Interviewer: The target is an FeS cluster biogenesis domain-containing protein from Bacillaceae.

Target sequence: MRLSITDKAMEKIYEINQNHENYVMLTYDTKKMGCAVNGLPTFRLTNAENSNLIKIDNQQFPTFINEMQAVFFAEEMKLDFINSMFRLSSPEGILNPFIPVNSVLEND

Starting nanobody, numbered sequentially along the chain: QVQLVESGGGLVRTGGSLRLSCAASGSISSINTMKWYRQAPGLQREWIATIQADGRVLYASSVEGRFTGSRENEETVYLYLNNLEPEDTAVYYCEVLDFDSVKGYWGQGTQVTVSS

Modelled complex:
Amino acid sequence: MRLSITDKAMEKIYEINQNHENYVMLTYDTKKMGCAVNGLPTFRLTNAENSNLIKIDNQQFPTFINEMQAVFFAEEMKLDFINSMFRLSSPEGILNPFIPVNSVLEND
Amino acid sequence: QVQLVESGGGLVRTGGSLRLSCAASGSISSINTMKWYRQAPGLQREWIATIQADGRVLYASSVEGRFTGSRENEETVYLYLNNLEPEDTAVYYCEVLDFDSVKGYWGQGTQVTVSS
């Protein structure tokens, strides 16, 4: 699996990463859904250790995904920053068109 | 183990220039990013620039056009500070993120003081 991060997205990540998190973690977010099968592909900045992590091919920022969540993503992906929001896409289509900046930071 | 040493800080007048250096020692991957941060008293640490493994540099908007980063090799980067203002007074830190170990390492910092 590969993730390409655009310069605009990387600049924004460096700007917001006040806690100096070392990982981009690709995650399937179901917190806003009442049904477990309906979630959104997203990412978080984290240093949290997690079991069953797979390293994503990326030379811009260390990127990981939980093995059990990999099925919700694509083999090739792009992370961009457009209109003050992150966007996650693949060659086959948009995975998440609107990832708010505050949603990618570690919050309780 | 990786150790980082920043150098080149000092006292300069408004409009002056400095060159900061960051040198890593120990075992470090050839795939790494070296980042510059600064921290003024009572403020949060601020990202300034990232020098990628291929030598490309990304800048914070607050310093774009005044600061220039460069990479000499996998272990050494520079930050050229130009047109310095009193607001640039801070301790400047280098961080390396090693992609193999996925660990970040910090230097002790170098003081930059800009007098009016």

Designer: Every structure and binding outcome here is computed, with no measured affinity behind it.

Interviewer: Will Phe99→Pro let the binder engage the target more strongly?

Designer: No, predicted binding is far weaker. Phe99, in the binder's CDR3, lies against a target loop formed by Gln59, Gln60, Phe61 and Pro62. With proline, no reliable bound arrangement emerges, probably because it removes the broad aromatic surface and constrains the backbone. The starting design remains the reference.

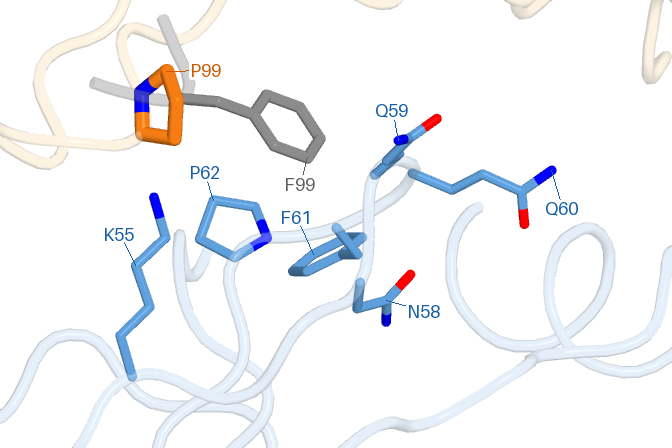
Phe99→Pro beside the target's Gln59 to Pro62, with the old side chain gray, the new one orange and target residues blue. These views use one predicted model apiece and draw its polar contacts as dashes; the description keeps to bonds found in a majority of the models.

Interviewer: Does Ile31→Lys undermine what the reference already does well?

Designer: No, it builds on it in the prediction. In CDR1, isoleucine only grazes the target's Gln59, while lysine rests against it, although the binder's Trp47 loses contact with target Glu15. A longer side chain with a polar tip may suit this polar loop. This variant becomes the reference.

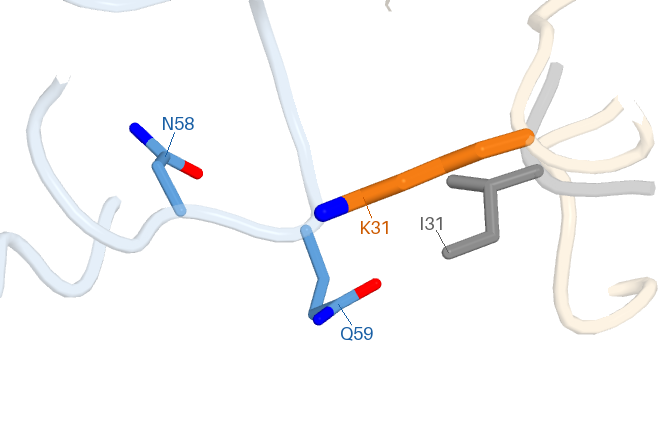
Ile31→Lys with the target's Asn58 and Gln59.

Interviewer: Characterise the binding outcome of Ala53→Pro.

Designer: Predicted binding is essentially unchanged. This CDR2 alanine has no consistent target contact, and proline merely brushes the target's Gln59, so there seems little to gain or lose. The reference keeps alanine.

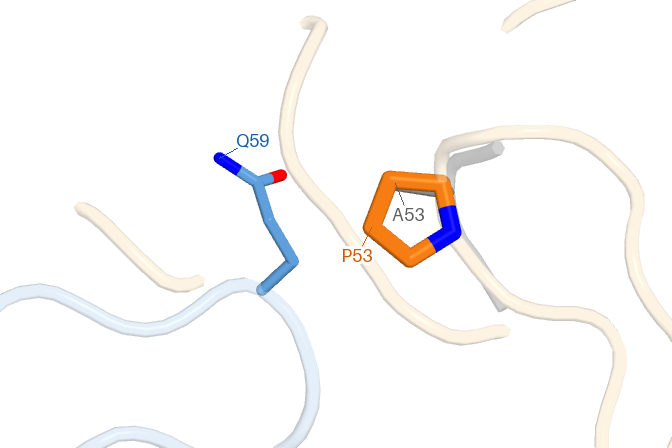
Ala53→Pro near the target's Gln59.

Interviewer: Will Leu58→Arg/Leu97→Met/Gly104→Ser strengthen the interaction?

Designer: No, it is predicted to be much weaker, with no dependable pose. The binder's Leu58, in CDR2, sits on a target helix at Asp7, Met10, Glu11 and Tyr14. In CDR3, Leu97 meets the target's Asn22, Phe61 and Pro62, and Gly104 skims Asn22. Arginine might seem suited to the helix's acidic residues, but it replaces compact hydrophobic packing. Any of the changes could be responsible, and none is kept.

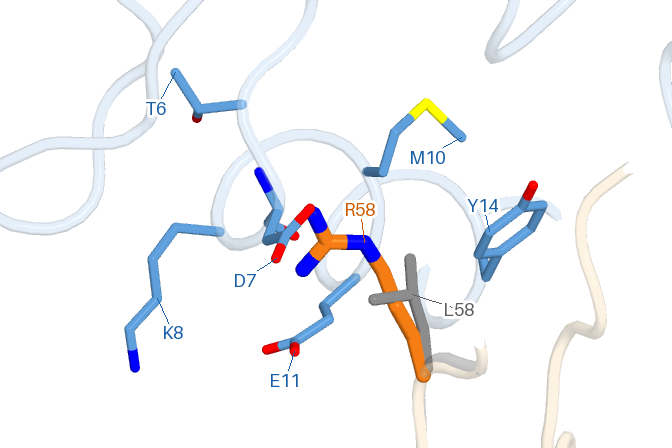
Leu58→Arg laid onto the reference pose, beside the target's Asp7, Met10, Glu11 and Tyr14.

Interviewer: Does Gln52→Glu undercut the reference?

Designer: No, it is predicted to keep pace. This CDR2 glutamine lightly touches the target's Met10, Tyr14 and Gln60, and the similarly shaped glutamate still reaches the latter two. Elsewhere, the binder's Trp47 regains Glu15 and its Glu95 hydrogen-bonds to target His20, while Lys31 slips off Gln59. These shifts may offset one another. Gln52 stays.

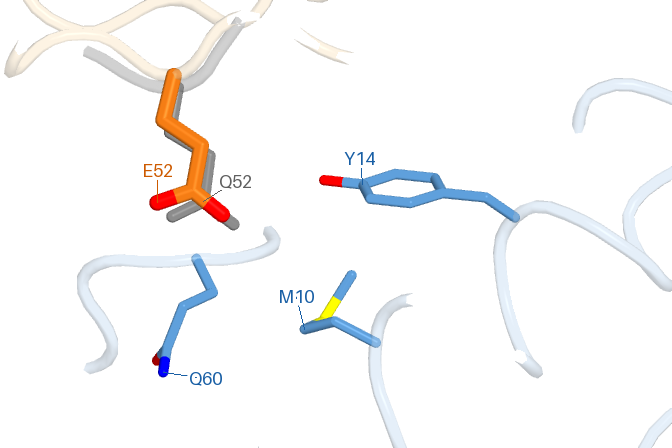
Gln52→Glu with the target's Met10, Tyr14 and Gln60.

Interviewer: How would you characterise binding with Glu95→Pro/Leu97→Met/Phe99→Arg?

Designer: Severely impaired in the prediction, and the complex has no trustworthy geometry. All three are in CDR3, where Glu95 just reaches the target's His20 and Leu97 and Phe99 both cover its Phe61 and Pro62. Replacing the aromatic ring with a charged group is a plausible cause, but proline could also distort the loop. The reference stands.

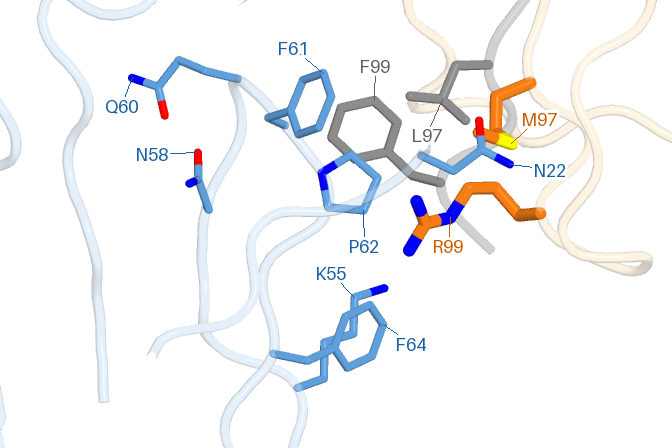
Phe99→Arg and Leu97→Met laid onto the reference pose, near the target's Asn22, Gln60, Phe61 and Pro62.

Interviewer: Will Gln52→Tyr/Leu97→Asn/Gly104→Asn give a tighter hold?

Designer: No, the expected hold is far looser, and the binder cannot be placed with confidence. Tyrosine adds bulk beside the target's Tyr14, Asn97 shortens the side chain over its Phe61 and Pro62, and Asn104 adds one near its Asn22. Crowding or lost packing could each explain it. All three are dropped.

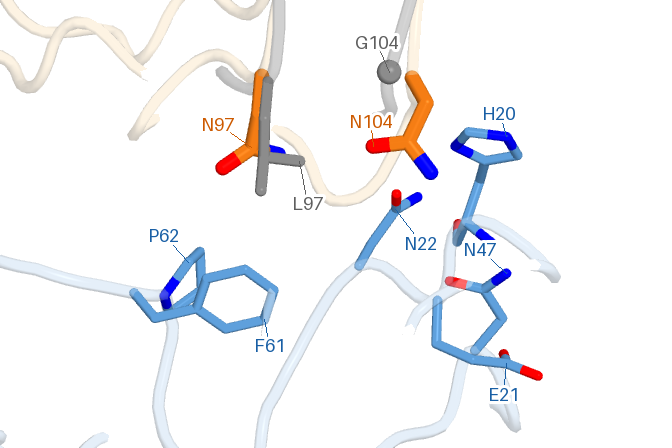
Leu97→Asn and Gly104→Asn laid onto the reference pose, near the target's Asn22, Phe61 and Pro62.

Interviewer: Does Gly104→Pro undermine the reference?

Designer: Yes, badly, according to the prediction. Proline makes fuller contact with the target's Asn22 than glycine does, and the backbone of binder Phe99 gains a hydrogen bond to target Lys55. But the binder's Val102 loses both its packing and its backbone hydrogen bond with Asn22, and Leu97 leaves Phe61. I infer that CDR3 needs glycine's flexibility or small size to seat those neighbours. Gly104 stays.

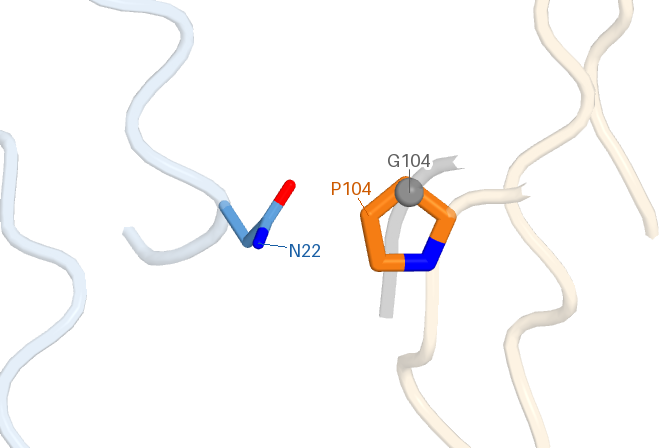
Gly104→Pro beside the target's Asn22.

Interviewer: What is the binding outcome of Phe99→Val?

Designer: Greatly impaired binding is predicted. Phenylalanine spans the target loop from Gln59 to Pro62, whereas valine reaches only Pro62. The binder also loses the contacts of Lys31 with Gln59 and Leu97 with Phe61, plus Val102's backbone hydrogen bond to Asn22. Hydrophobicity alone seems insufficient without the ring's reach, so Phe99 is retained.

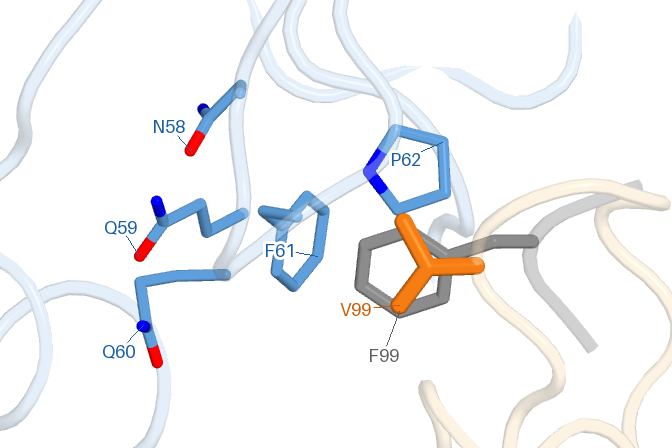
Phe99→Val against the target's Gln59, Gln60, Phe61 and Pro62.

Interviewer: Will Leu58→Asp make the binder engage more strongly?

Designer: No, far less strongly in the model, which finds no convincing pose. Aspartate gives up leucine's packing on the target's Met10 and Tyr14 and would put a negative charge near its Asp7 and Glu11. Lost packing and repulsion probably compound each other. Leu58 remains.

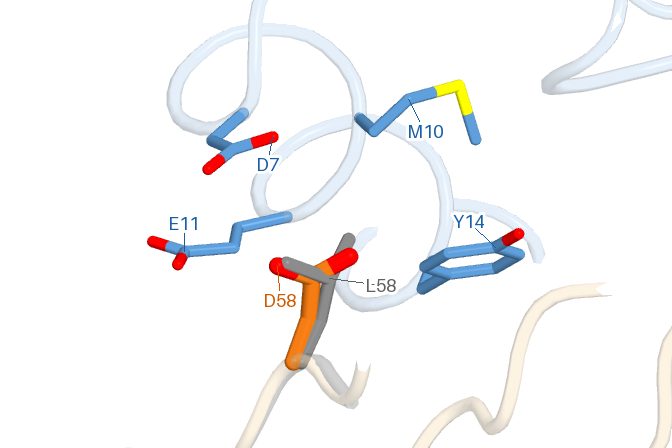
Leu58→Asp laid onto the reference pose, facing the target's Asp7, Met10, Glu11 and Tyr14.

Interviewer: Does Thr33→Ala/Lys35→Phe/Ala53→Pro erode what the reference does well?

Designer: No, it is predicted to build on it. In CDR1, Ala33 gives up threonine's faint contacts with the target's Tyr14 and Gln60, and Phe35 takes over lysine's packing on Tyr14. Pro53 grazes target Gln59. The binder gains hydrogen bonds from Gln52 to Tyr14 and from Glu95 to His20, and Trp47 recovers Glu15, though Lys31 leaves Gln59.

An uncharged ring may suit Tyr14 better than a partly buried lysine. Pro53 made little difference alone, but the credit still belongs to the combination, which becomes the reference.

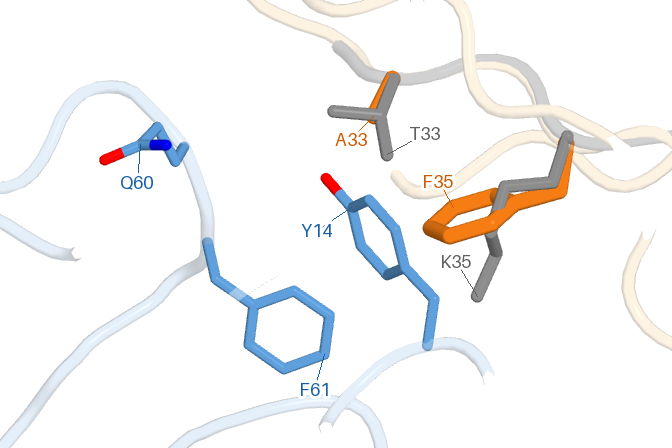
Lys35→Phe and Thr33→Ala with the target's Tyr14, Gln60 and Phe61.

Interviewer: Characterise the outcome of Leu58→Ile/Phe99→Ile/Lys103→His.

Designer: Predicted binding is heavily impaired, with no well-defined complex. Isoleucine branches close to the backbone, so it may fit poorly both where Leu58 meets the target helix and where Phe99 covers the target's Gln60 to Pro62. CDR3's Lys103 only skims target Asn22. The result echoes Val99, though it isolates nothing. The reference holds.

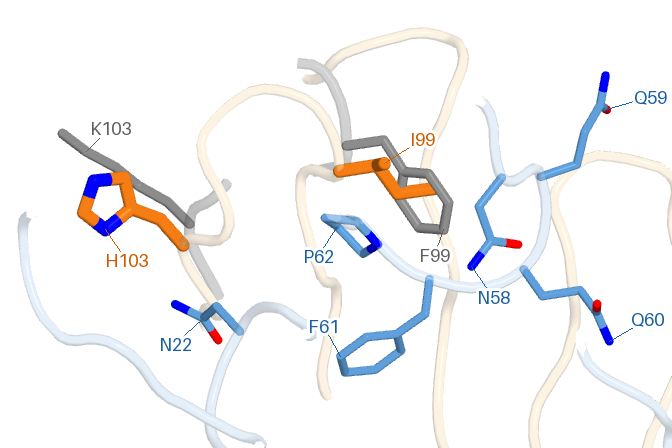
Phe99→Ile and Lys103→His laid onto the reference pose, near the target's Asn22, Gln60, Phe61 and Pro62.

Interviewer: Will Gln52→Leu tighten binding?

Designer: No, it is expected to weaken it. In this reference, glutamine hydrogen-bonds to the target's Tyr14. Leucine cannot, and only brushes Tyr14, Gln59 and Gln60. A new salt bridge between binder Asp100 and target Lys55 apparently fails to compensate. Gln52 is kept.

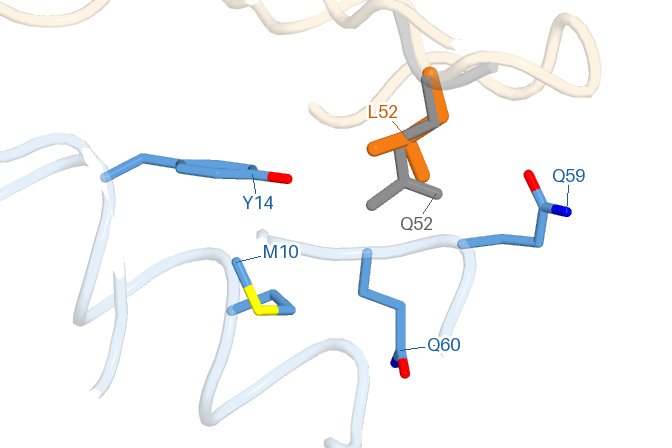
Gln52→Leu among the target's Met10, Tyr14, Gln59 and Gln60.

Interviewer: Does Thr50→Ser undermine the reference?

Designer: Yes, the prediction says it does. Both residues touch the target's Tyr14 from CDR2, but with serine the binder's Leu58 loses target Met10, even as framework Arg45 gains a hydrogen bond to the backbone of target Gln18. Threonine's methyl group may keep the packing around the helix snug. Thr50 stays.

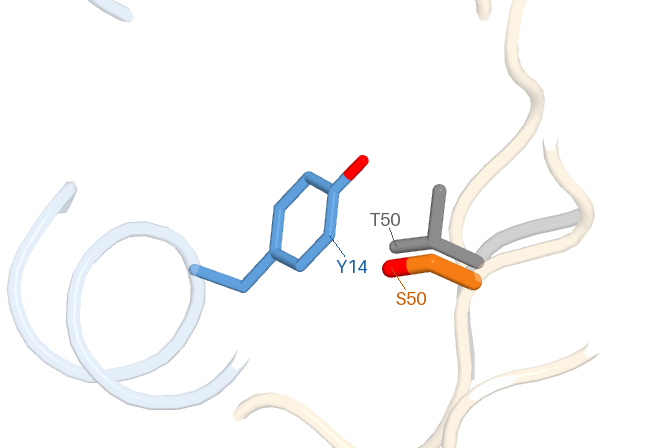
Thr50→Ser beside the target's Tyr14.

Interviewer: How does binding fare with Phe35→Leu/Arg56→Tyr/Leu97→Lys?

Designer: It is predicted to be about the same. Leu35 still sits on the target's Tyr14. In CDR2, Tyr56 trades arginine's salt bridge with target Asp7 for a hydrogen bond and packing. Lys97 preserves leucine's contacts, presumably through its hydrocarbon stem, and adds hydrogen bonds to the target's Asn22 and Glu21 backbone.

Elsewhere, binder Lys31 forms polar links to target Asp57 and Asn58, and Thr50 hydrogen-bonds to Tyr14 in place of Gln52. The binder's Trp47 loses Glu15, and Val102 loses its packing on Asn22. Gains and losses seem to cancel, so the reference is unchanged.

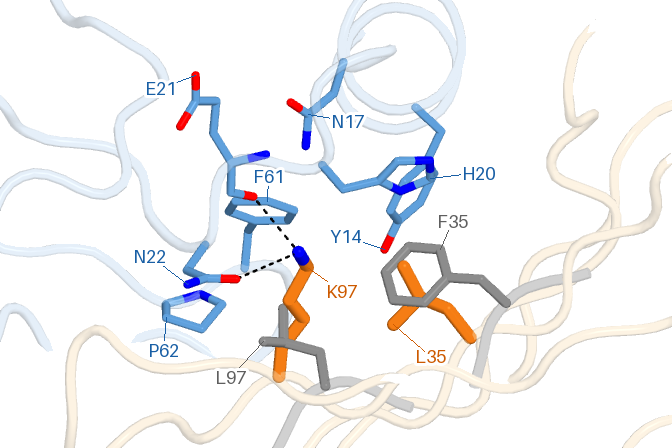
Leu97→Lys and Phe35→Leu with the target's Tyr14, Glu21, Asn22, Phe61 and Pro62.

Interviewer: Will Phe35→His let the binder grip more firmly?

Designer: No, less firmly in the model. Histidine still contacts the target's Tyr14, but the hydrogen bond from binder Glu95 to target His20 disappears. Taken with the lysine and leucine variants, this suggests that a nonpolar side chain matters more here than a ring. Phe35 remains.

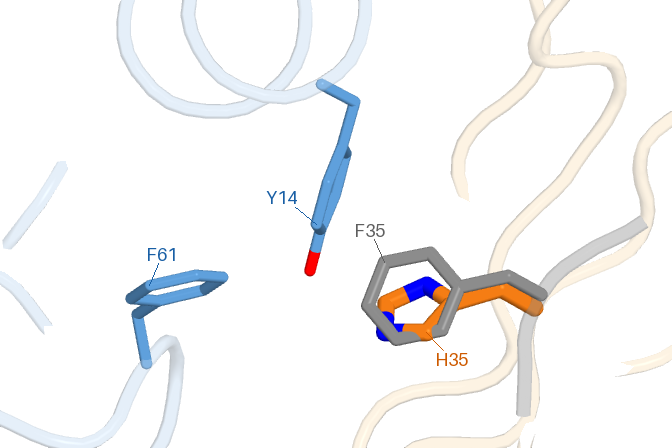
Phe35→His with the target's Tyr14 and Phe61.

Interviewer: Does Gln52→Trp work against the reference?

Designer: Yes, the predicted loss is large, and no credible pose remains. Tryptophan is probably too bulky to take the place of glutamine and its hydrogen bond to the target's Tyr14. That fits the earlier variant containing Tyr52. Glutamine stays.

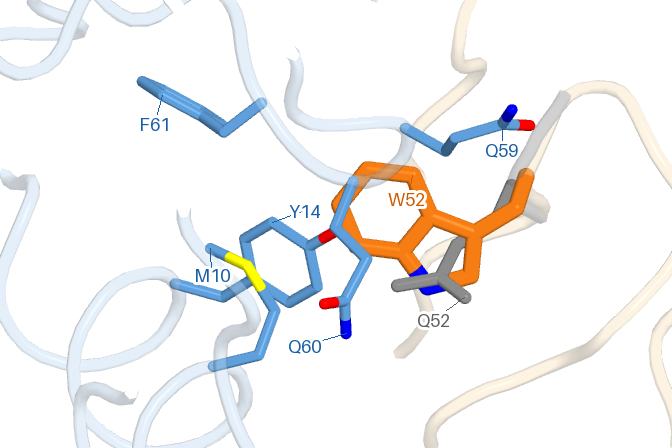
Gln52→Trp laid onto the reference pose, among the target's Met10, Tyr14, Gln60 and Phe61.

Interviewer: Characterise the binding outcome of Leu58→Phe/Tyr59→Leu/Phe99→Leu.

Designer: Impaired binding is predicted. Phe58 covers the same target helix residues as leucine, and the binder's position 59, in CDR2, only grazes target Glu11 either way. Leu99 keeps the target's Pro62 and gains a backbone hydrogen bond to its Lys55, but loses Gln60 and Phe61. Framework Tyr37 also gains a hydrogen bond to target His20. The reduced loop coverage is my main suspect, though it is not isolated. The variant is set aside.

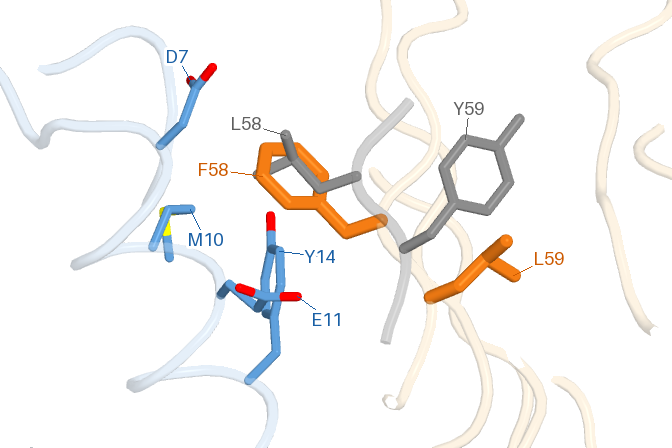
Leu58→Phe and Tyr59→Leu beside the target's Asp7, Met10, Glu11 and Tyr14.

Interviewer: Which design comes out best overall?

Designer: The one carrying Ile31→Lys/Thr33→Ala/Lys35→Phe/Ala53→Pro. It is predicted to bind far better than the start, with a confidently modelled interface.

Its sequence: QVQLVESGGGLVRTGGSLRLSCAASGSISSKNAMFWYRQAPGLQREWIATIQPDGRVLYASSVEGRFTGSRENEETVYLYLNNLEPEDTAVYYCEVLDFDSVKGYWGQGTQVTVSS

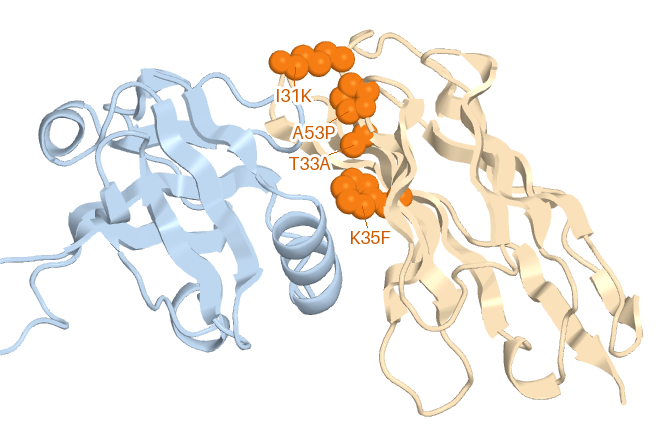
The whole final complex, with the target pale blue, the binder pale orange and the side chains that differ from the start as orange spheres.

Interviewer: What does this target want from a binder?

Designer: On the target helix, the predictions favor close, largely nonpolar packing around Tyr14. That means phenylalanine at binder position 35, with leucine a possible substitute, threonine at 50 and leucine at 58, alongside framework Trp47. Position 52 suits a modest polar side chain able to hydrogen-bond to Tyr14. Arg56 pairs with target Asp7, and lysine is preferred to isoleucine at 31, near the target's polar loop.

In CDR3, they favor phenylalanine at 99 across the target's Gln60 to Pro62, and leucine, or perhaps lysine, at 97. Glycine at 104 appears to let Val102 settle against the target's Asn22, Tyr23, Pro62 and Phe64. The binder's Glu95, Tyr37 and Trp106 engage target His20.

They disfavor smaller side chains at 99, proline at 99 or 104, aspartate at 58, bulky rings or leucine at 52, serine at 50 and histidine at 35. A new hydrogen bond or salt bridge is not expected to help if it costs the contacts that already carry the interface.